User: An exposed methionine, ringed by acidic side chains, marks the site on this target, the acyl carrier protein of Synechococcus sp. The binder is an antibody Fv.

Target: MSQEILEKVRSIVAEQLSVDAAEVKPESNFQNDLGADSLDTVELVMALEEAFDIEIPDEAAEGIATVGDAVSYIQEKKG

Starting binder: VH: EVQLVESGGGLVKPGGSLKLSCTASGFTFSSYSMSWVRQTPEKRLEWVAFIKFDDSEKYYPDTVKGRFTISRDNAENTLYLQMSSLKSEDTAIYYCARNLLPLPRYWGLGTTLTVSS VL: DIQMTQSPSSLSASLGGRVTITCKASQDIGRRVAWYQHKPGKGPRLLIHYASRLRPGIPSRFSGSGSGRDYSFSISNLEPEDVATYYCLQYDSGLSFGAGTKLELK

Backbone model:
């Protein structure tokens, strides 16, 4: 897992969901652990697309439930 | 390049039916949710239908619920809008859109429906 | 149903100038506002989401701001290609568009 990608994702998630970055861990679930609703998840996906210059289809976004899922997807797309 | 091409518009009498099609290319169609949005002669934009990427969820505003049915054929990369019990208020340019969940992100050029006696 | 009151309905401005369009929601929508550009013969183009975030490839002379119920969209350094109709869209509960603002150049 890229530490650089993880730290950037943690920063984005903390800002988007208004949580302390220390609470944002790879195993953290956006909805269950970090309090995201479905619209928060939409905005988070868009923020990740923009920050990493990648495209996250709706199907892929549905499979991104944890911070680690997001990092893995981004790492796979960035190569 | 994302391309969305609508077709099937025309002139229909009140009470009639028409099916619109939208052919998608330049992206993996089956991975994206889709919408229909219409522009009235007064230039207002109105959302009229949504379908999830896997066909599992469909949503409509009350103005068209029960009269319009959205569907998709992921094998043919085609989105459909079946319209029935058409009213003069349904006259509009109908756009197919690829969503980022609820947001219409990429839009086609539109196809025109005119409902008049 | 959330109503979006967009104003003005039309405006005319000079090249190189600045214009501002506003949308007021009937309730707090948590910055869930998008702005679209629509030119005749083309599909609408998404410019801004979440009140202030520009989509990739959209020039920085476009901007958005606001919170709660009150949102603004501005274009600075107006260019001929900016002639279009602009719409706000709320996506907090359902989808509701503003009535649109037709921008013309003097």
């Amino acid at each position: 897992m890229s530490q650089e990608i993880l730290e950037k994702v943690r920063s984005i998630v903390a800002e988007q969901l208004s949580v302390d970055a220390a609470e944002v861990k790879p195993e953290s679930n956006f909805q269950n652990d970090l309090g995201a609703d479905s619209l928060d998840t939409v905005e988070l996906v868009m923020a990740l697309e923009e920050a990493f210059d990648i495209e996250i289809p709706d199907e892929a976004a549905e499979g991104i439930a944890t911070v680690g899922d997001a990092v893995s997807y981004i790492q796979e797309k960035k190569g | 390049e994302v391309q969305l091409v609508e077709s099937g518009g025309g002139l229909v009498k009140p009470g009639g039916s028409l099916k619109l099609s939208c052919t998608a290319s330049g992206f993996t169609f089956s991975s994206y949710s889709m919408s229909w949005v219409r522009q009235t002669p007064e230039k207002r934009l109105e959302w009229v239908a949504f379908i999830k990427f896997d066909d599992s969820e469909k949503y409509y505003p009350d103005t068209v619920k029960g009269r319009f049915t959205i569907s998709r054929d992921n094998a043919e990369n085609t989105l459909y809008l079946q319209m029935s019990s058409l009213k003069s208020e349904d006259t509009a340019i109908y756009y197919c859109a690829r969503n980022l969940l609820p947001l219409p992100r990429y839009w086609g050029l539109g196809t025109t429906l005119t409902v008049s006696s | 149903d959330i109503q979006m009151t967009q104003s003005p309905s039309s405006l005319s401005a000079s090249l190189g100038g600045r214009v501002t369009i506003t949308c007021k929601a009937s309730q707090d929508i948590g910055r869930r506002v998008a702005w679209y550009q629509h030119k005749p013969g083309k599909g609408p183009r998404l410019l801004i989401h979440y009140a202030s975030r520009l989509r990739p490839g959209i020039p920085s002379r476009f901007s958005g701001s606001g919170s709660g119920r009150d949102y603004s969209f501005s274009i600075s350094n107006l260019e001929p290609e900016d002639v279009a109709t602009y719409y706000c869209l709320q996506y907090d509960s359902g989808l509701s568009f503003g009535a649109g603002t037709k921008l013309e150049l003097k």

How should I read what follows?

Expert: Every structure and outcome here is a computational prediction, and none comes from an assay. Numbering is sequential along each chain, not an antibody scheme. Binder residues are labelled heavy-chain or light-chain; the rest, like that methionine, Met46, are the target's.

User: Light-chain Tyr91 lies against Glu43 and hydrogen-bonds to it. Give a verdict on Y91F: tighter, looser, or same binding?

Expert: Looser, by prediction. Phenylalanine only grazes Leu39 and Glu43, and light-chain His49 loses its bond to Glu50. A ring here probably needs the hydroxyl to sit well beside a carboxylate.

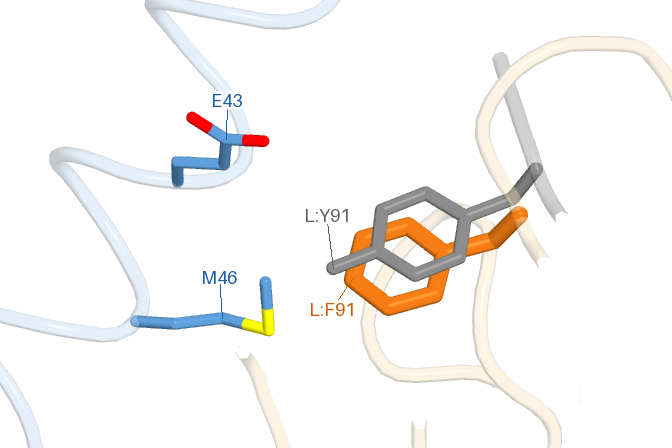
Light-chain Y91F near Glu43 and Met46, with the old side chain gray, the new one orange and target residues blue. In every panel, a dashed line is a polar contact in that particular model; the text goes by what most predictions agree on, which may be fewer bonds.

User: Light-chain Arg32 salt-bridges Asp37 and Asp40 and touches Leu39. Light-chain His49 hydrogen-bonds to Glu43 and Glu50 and touches Met46. Is R32L with H49Y a better binder than the running best?

Expert: No, it's predicted to be poorer. Leucine keeps only Leu39, tyrosine keeps Met46 and Glu50, and light-chain Arg55 loses its salt bridge to Glu50. Leaving acids unpartnered is a likely cause, though neither substitution can be singled out.

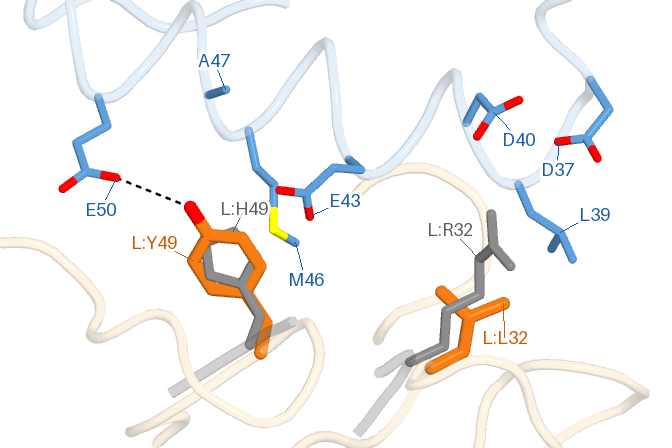
Light-chain R32L and H49Y with Asp37, Leu39, Asp40, Glu43, Met46 and Glu50.

User: Light-chain Arg53 hydrogen-bonds to Gln16 and salt-bridges Glu43. True or false: R53Y would cost the binder some binding.

Expert: False; predicted binding is retained. Tyrosine just brushes Gln16. The bridge may be dispensable because Glu43 has other partners. Ties are not carried forward, so the start remains the running best.

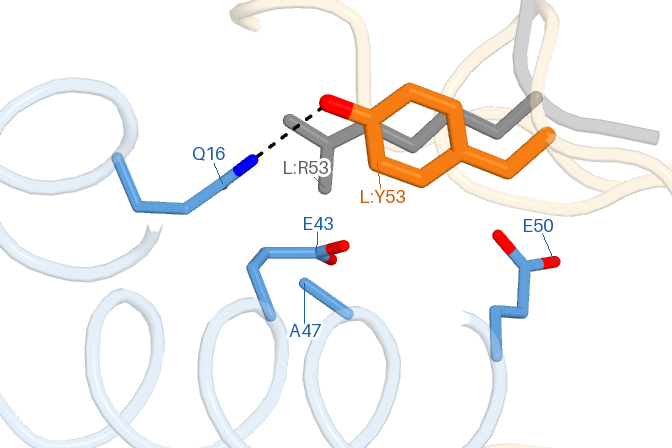
Light-chain R53Y with Gln16 and Glu43.

User: Heavy-chain Ser31 touches Pro57, hydrogen-bonds to Glu59, and pairs backbone to backbone with Asp58 and Glu59. Is S31D stronger or weaker than the running best?

Expert: Weaker, as modelled. The backbone pairing survives, but a carboxylate now sits close to Glu59, probably trading a hydrogen bond for repulsion.

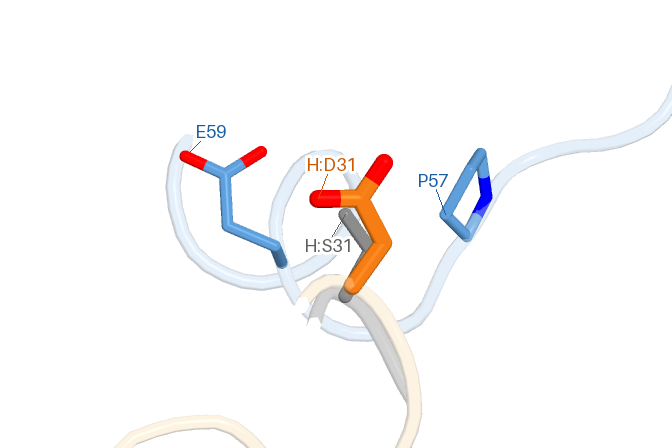
Heavy-chain S31D with Pro57 and Glu59.

User: Heavy-chain Phe53 rests against Asp58, Glu59 and Glu62. Does F53Y improve recognition of the target?

Expert: No; predicted recognition is unaffected. Tyrosine keeps those contacts and hydrogen-bonds to Glu62, perhaps gaining little over the water it displaces.

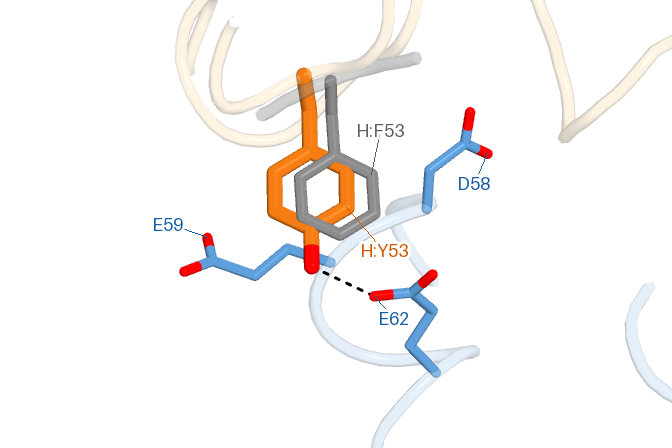
Heavy-chain F53Y with Asp58, Glu59 and Glu62.

User: Heavy-chain Leu100 touches Met46, and light-chain Tyr91 bonds to Glu43. Is the variant with L100N and Y91G going to bind worse?

Expert: No, it's expected to bind about equally. Asparagine skims Glu49, Glu55, Ile56 and Asp58, glycine has no lasting contact, and Glu43 also loses its bonds to light-chain His49 and Arg53. The contacts don't explain the tie, but evidently the tyrosine is not always required.

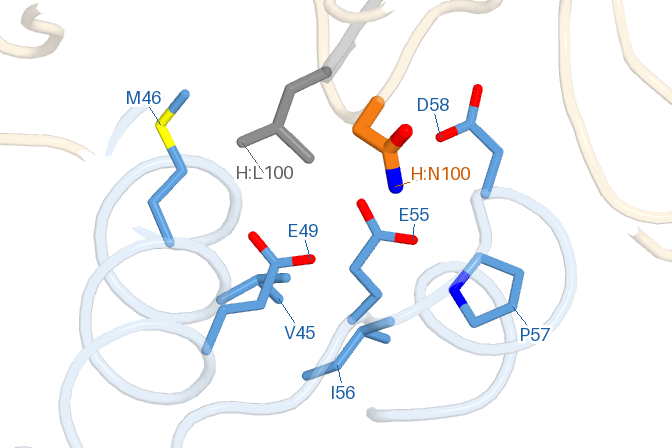
Heavy-chain L100N with Met46, Glu49, Glu55, Ile56 and Asp58.

User: Heavy-chain Lys52 salt-bridges Glu62. What is the verdict on K52N: tighter, looser or the same?

Expert: The prediction is looser. Asparagine makes no stable contact, and heavy-chain Leu101 loses Val42 and its backbone bond to Asp58. Lysine's reach and charge probably matter, especially with heavy-chain Asp54 also near Glu62.

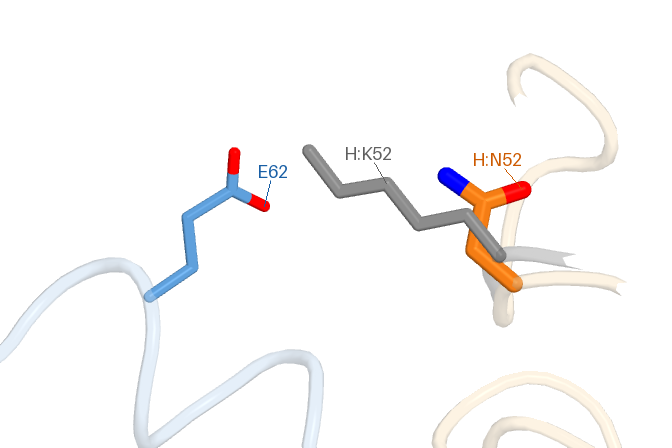
Heavy-chain K52N with Glu62.

User: Heavy-chain Tyr32 hydrogen-bonds to Glu55 and lies against Pro57, while heavy-chain Pro102 touches Val42. Does Y32A with P102K make a better binder?

Expert: No, a poorer one in the model. Alanine loses hold of the target and lysine only grazes Leu39. Heavy-chain Leu100 picks up Val42 and Val45, but heavy-chain Ser33 and Leu101 lose contacts with Asp58. The grip around Asp58 seems to loosen, and either substitution could contribute.

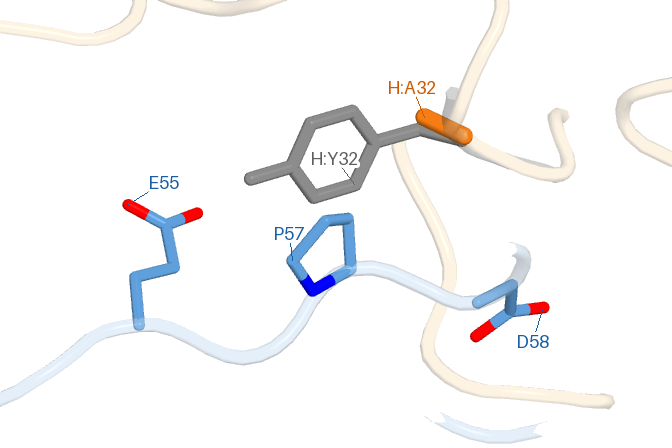
Heavy-chain Y32A with Glu55, Pro57 and Asp58.

User: Heavy-chain Leu101 touches Val42 and Asp58, with a backbone bond to the latter. Light-chain Arg32 bridges Asp37 and Asp40. True or false: L101H with R32Y would cost binding.

Expert: False; it gains predicted binding and becomes the running best. Histidine lies against Val45 and Met46 and hydrogen-bonds to Glu49 and Asp58, although heavy-chain Arg105 loses its bridge to Glu49. Tyrosine meets Leu39 and Glu43 and bonds to Asp40. Polar rings plausibly suit a surface where nonpolar side chains sit beside acids, but the credit belongs to the pair.

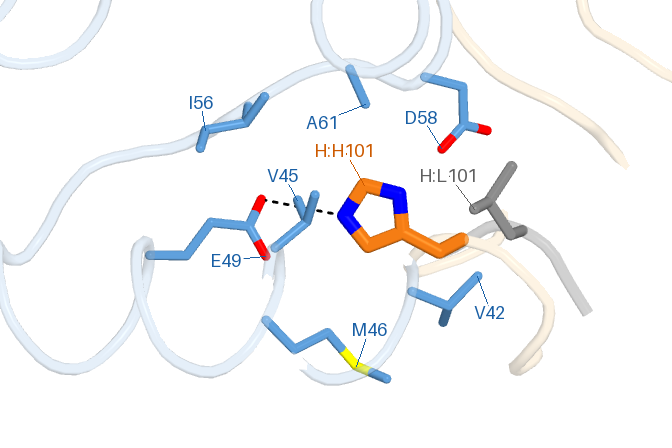
Heavy-chain L101H with Val42, Val45, Met46, Glu49 and Asp58.

User: Heavy-chain Pro102 still touches Val42. Is P102W stronger or weaker than the running best?

Expert: Neither; it's computed to be about on par. Tryptophan finds no lasting contact. Heavy-chain His101 shifts to Val42, giving up Val45, Met46 and Glu49, while heavy-chain Leu100 gains Val42 and Val45. This CDR-H3 rearrangement may compensate.

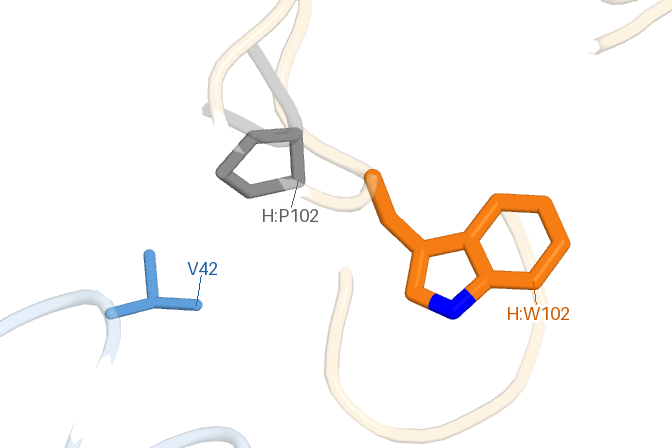
Heavy-chain P102W with Val42.

User: Heavy-chain Tyr32 holds Glu55 and Pro57, and light-chain Tyr91 holds Glu43. Does heavy-chain Y32A with light-chain Y91V improve recognition?

Expert: No, predicted recognition worsens greatly. The complex cannot be modelled with confidence, so there are no new contacts to read. Removing polar rings from both chains at once may leave too little to position the binder.

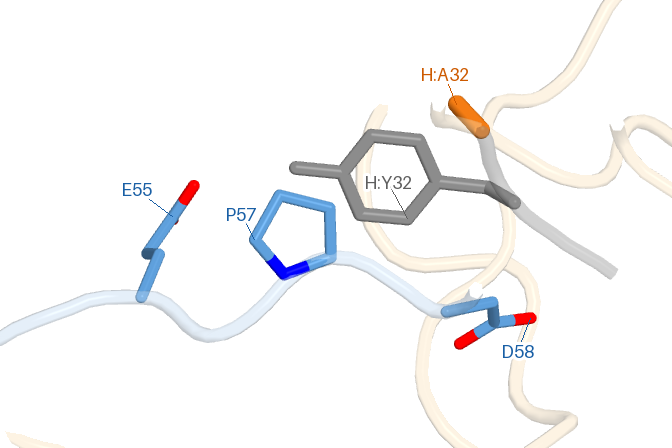
Heavy-chain Y32A with Glu55, Pro57 and Asp58.

User: Heavy-chain Arg98 salt-bridges Glu55. Is R98F going to bind worse?

Expert: Yes, worse by prediction. Phenylalanine doesn't settle against the target, and heavy-chain His101 loses its bond to Glu49 while gaining Val42. The likely cost is the charge pairing with Glu55.

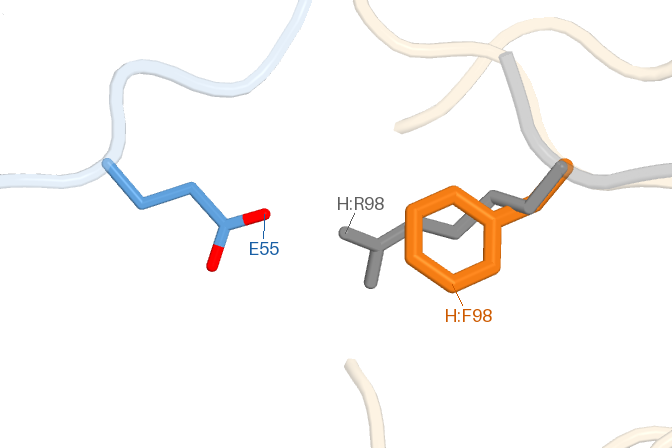
Heavy-chain R98F with Glu55.

User: Heavy-chain Leu100 sits against Met46. Tighter, looser or the same with L100I?

Expert: The same, as modelled. Isoleucine keeps that contact. Together with the earlier asparagine tie, this suggests a tolerant position.

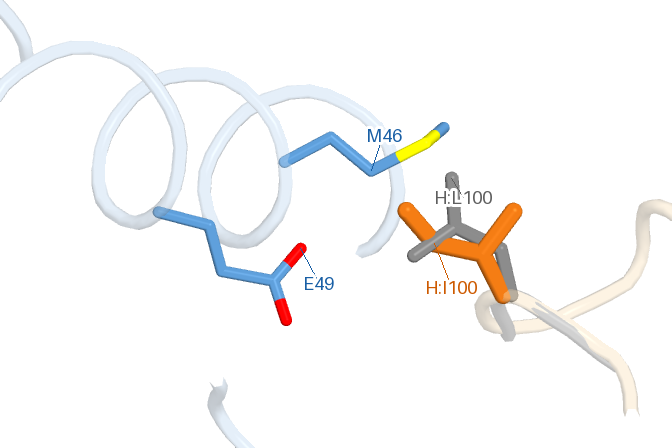
Heavy-chain L100I with Met46 and Glu49.

User: Light-chain His49, a framework residue, touches Met46 and bonds to Glu43 and Glu50. Is H49R a better binder than the running best?

Expert: No, they're predicted to be on par. Arginine salt-bridges both glutamates and keeps Met46, and heavy-chain His101 gains a bond to the Ile56 backbone. Either side chain can apparently satisfy these acids, with no evident bonus for a full charge.

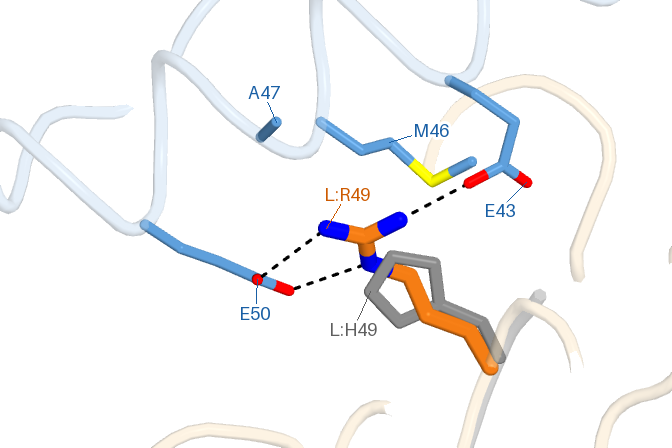
Light-chain H49R with Glu43, Met46 and Glu50.

User: Take that same light-chain His49 between the glutamates. True or false: H49F would cost binding.

Expert: True, predicted binding falls. Phenylalanine keeps Met46 but bonds to neither acid. Heavy-chain Leu100 and Pro102 lose their nonpolar contacts, and new bonds elsewhere, to Glu55 and Ile56, don't make up the difference. This position seems to need a donor for both glutamates, which fits the tyrosine variant too.

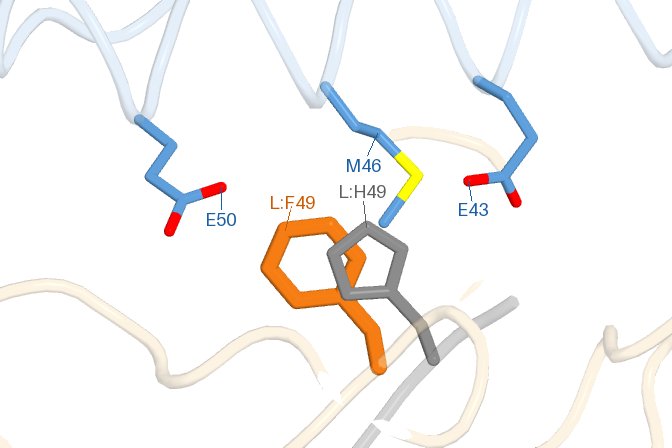
Light-chain H49F with Glu43, Met46 and Glu50.

User: Heavy-chain Ser33 hydrogen-bonds to Asp58 through both backbone and side chain. Is S33H stronger or weaker?

Expert: Stronger in the prediction, and it becomes the running best. Histidine keeps the backbone bond and lies against Asp58 in place of the hydroxyl bond. The broader contact probably outweighs the bond given up.

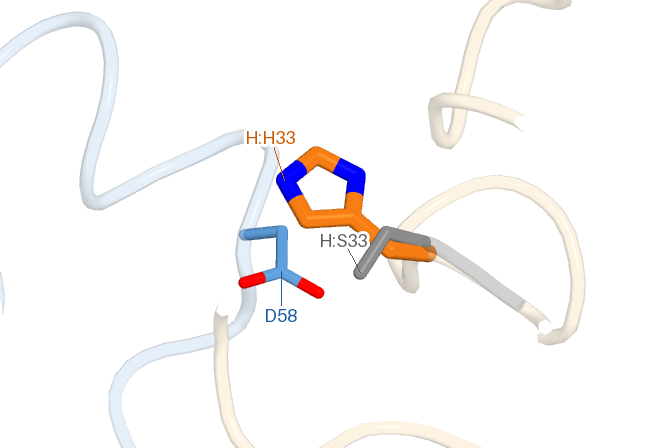
Heavy-chain S33H with Asp58.

User: Heavy-chain Phe53 still rests against Asp58, Glu59 and Glu62. Does F53Y improve recognition on this background?

Expert: No; computed recognition is again unaffected. The bond to Glu62 reappears, so the shared ring probably does the useful work.

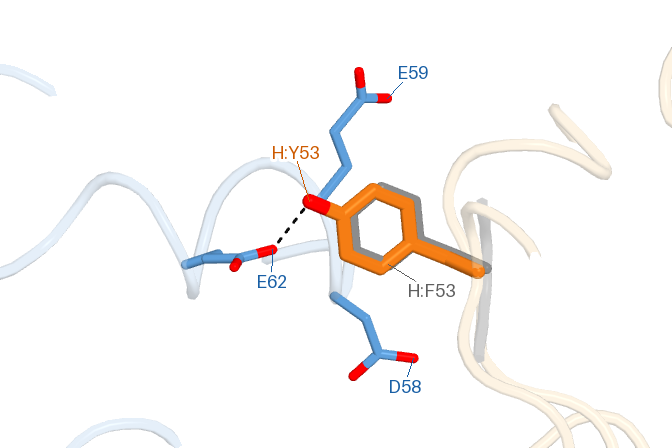
Heavy-chain F53Y with Asp58, Glu59 and Glu62.

User: Light-chain Tyr32 touches Leu39 and Glu43 and bonds to Asp40, and light-chain Tyr91 bonds to Glu43. Is light-chain Y32Q with Y91H going to bind worse?

Expert: Yes, it's expected to bind worse. Glutamine keeps only Leu39, histidine makes no stable contact, and light-chain His49 lets go of Glu43. The light chain's weakened contact with Asp40 and Glu43 is a likely cause, though the two substitutions can't be separated.

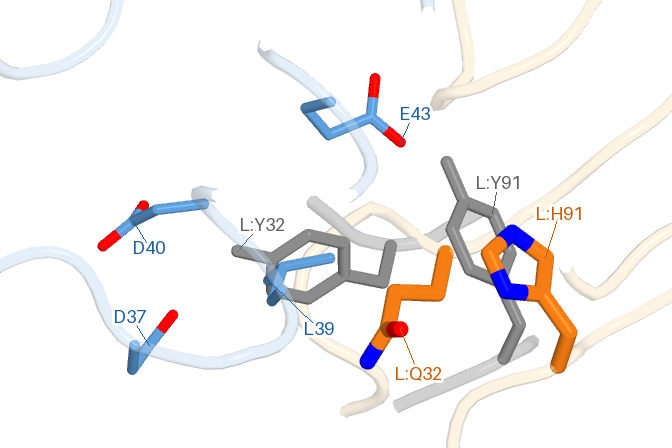
Light-chain Y32Q and Y91H with Leu39, Asp40 and Glu43.

User: Which design is best overall, and what does this target want?

Expert: The best carries heavy-chain S33H and L101H with light-chain R32Y. It is predicted to bind far better than the start, with a confidently modelled interface.

Final binder: VH: EVQLVESGGGLVKPGGSLKLSCTASGFTFSSYHMSWVRQTPEKRLEWVAFIKFDDSEKYYPDTVKGRFTISRDNAENTLYLQMSSLKSEDTAIYYCARNLHPLPRYWGLGTTLTVSS VL: DIQMTQSPSSLSASLGGRVTITCKASQDIGRYVAWYQHKPGKGPRLLIHYASRLRPGIPSRFSGSGSGRDYSFSISNLEPEDVATYYCLQYDSGLSFGAGTKLELK

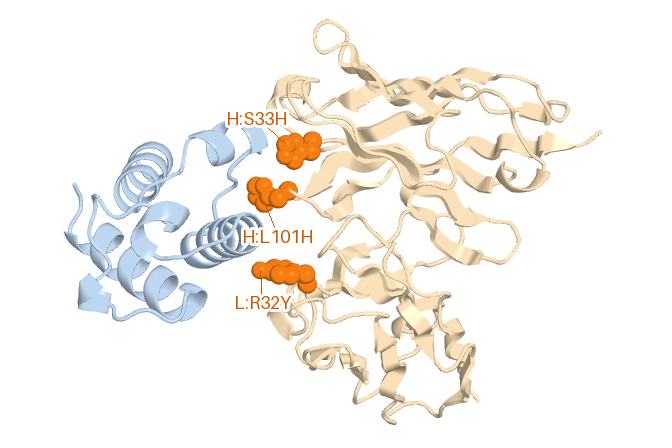
The final complex, with the target pale blue, the binder pale orange and side chains that differ from the start as orange spheres.

The predictions favor polar rings and well-placed positive charges around the nonpolar patch at Met46. On the heavy chain, that means Lys52 for Glu62, Arg98 for Glu55, His33 against Asp58, and a neutral Ser31 beside Glu59. Heavy-chain His101, spanning Val45, Met46, Glu49 and Asp58, is favored as a pair with light-chain Tyr32 at Leu39 and Asp40.

Light-chain position 49 suits histidine or arginine, which reach both Glu43 and Glu50. Heavy-chain Tyr32 and light-chain Tyr91 are safest kept, although the former is only changed in pairs and one pair tolerates losing the latter. Heavy-chain positions 53, 100 and 102 and light-chain position 53 allow some variation.

The predictions disfavor an acid next to Glu59, and phenylalanine in place of a side chain that bonds to a carboxylate. They also give no automatic reward for an added hydrogen bond or salt bridge.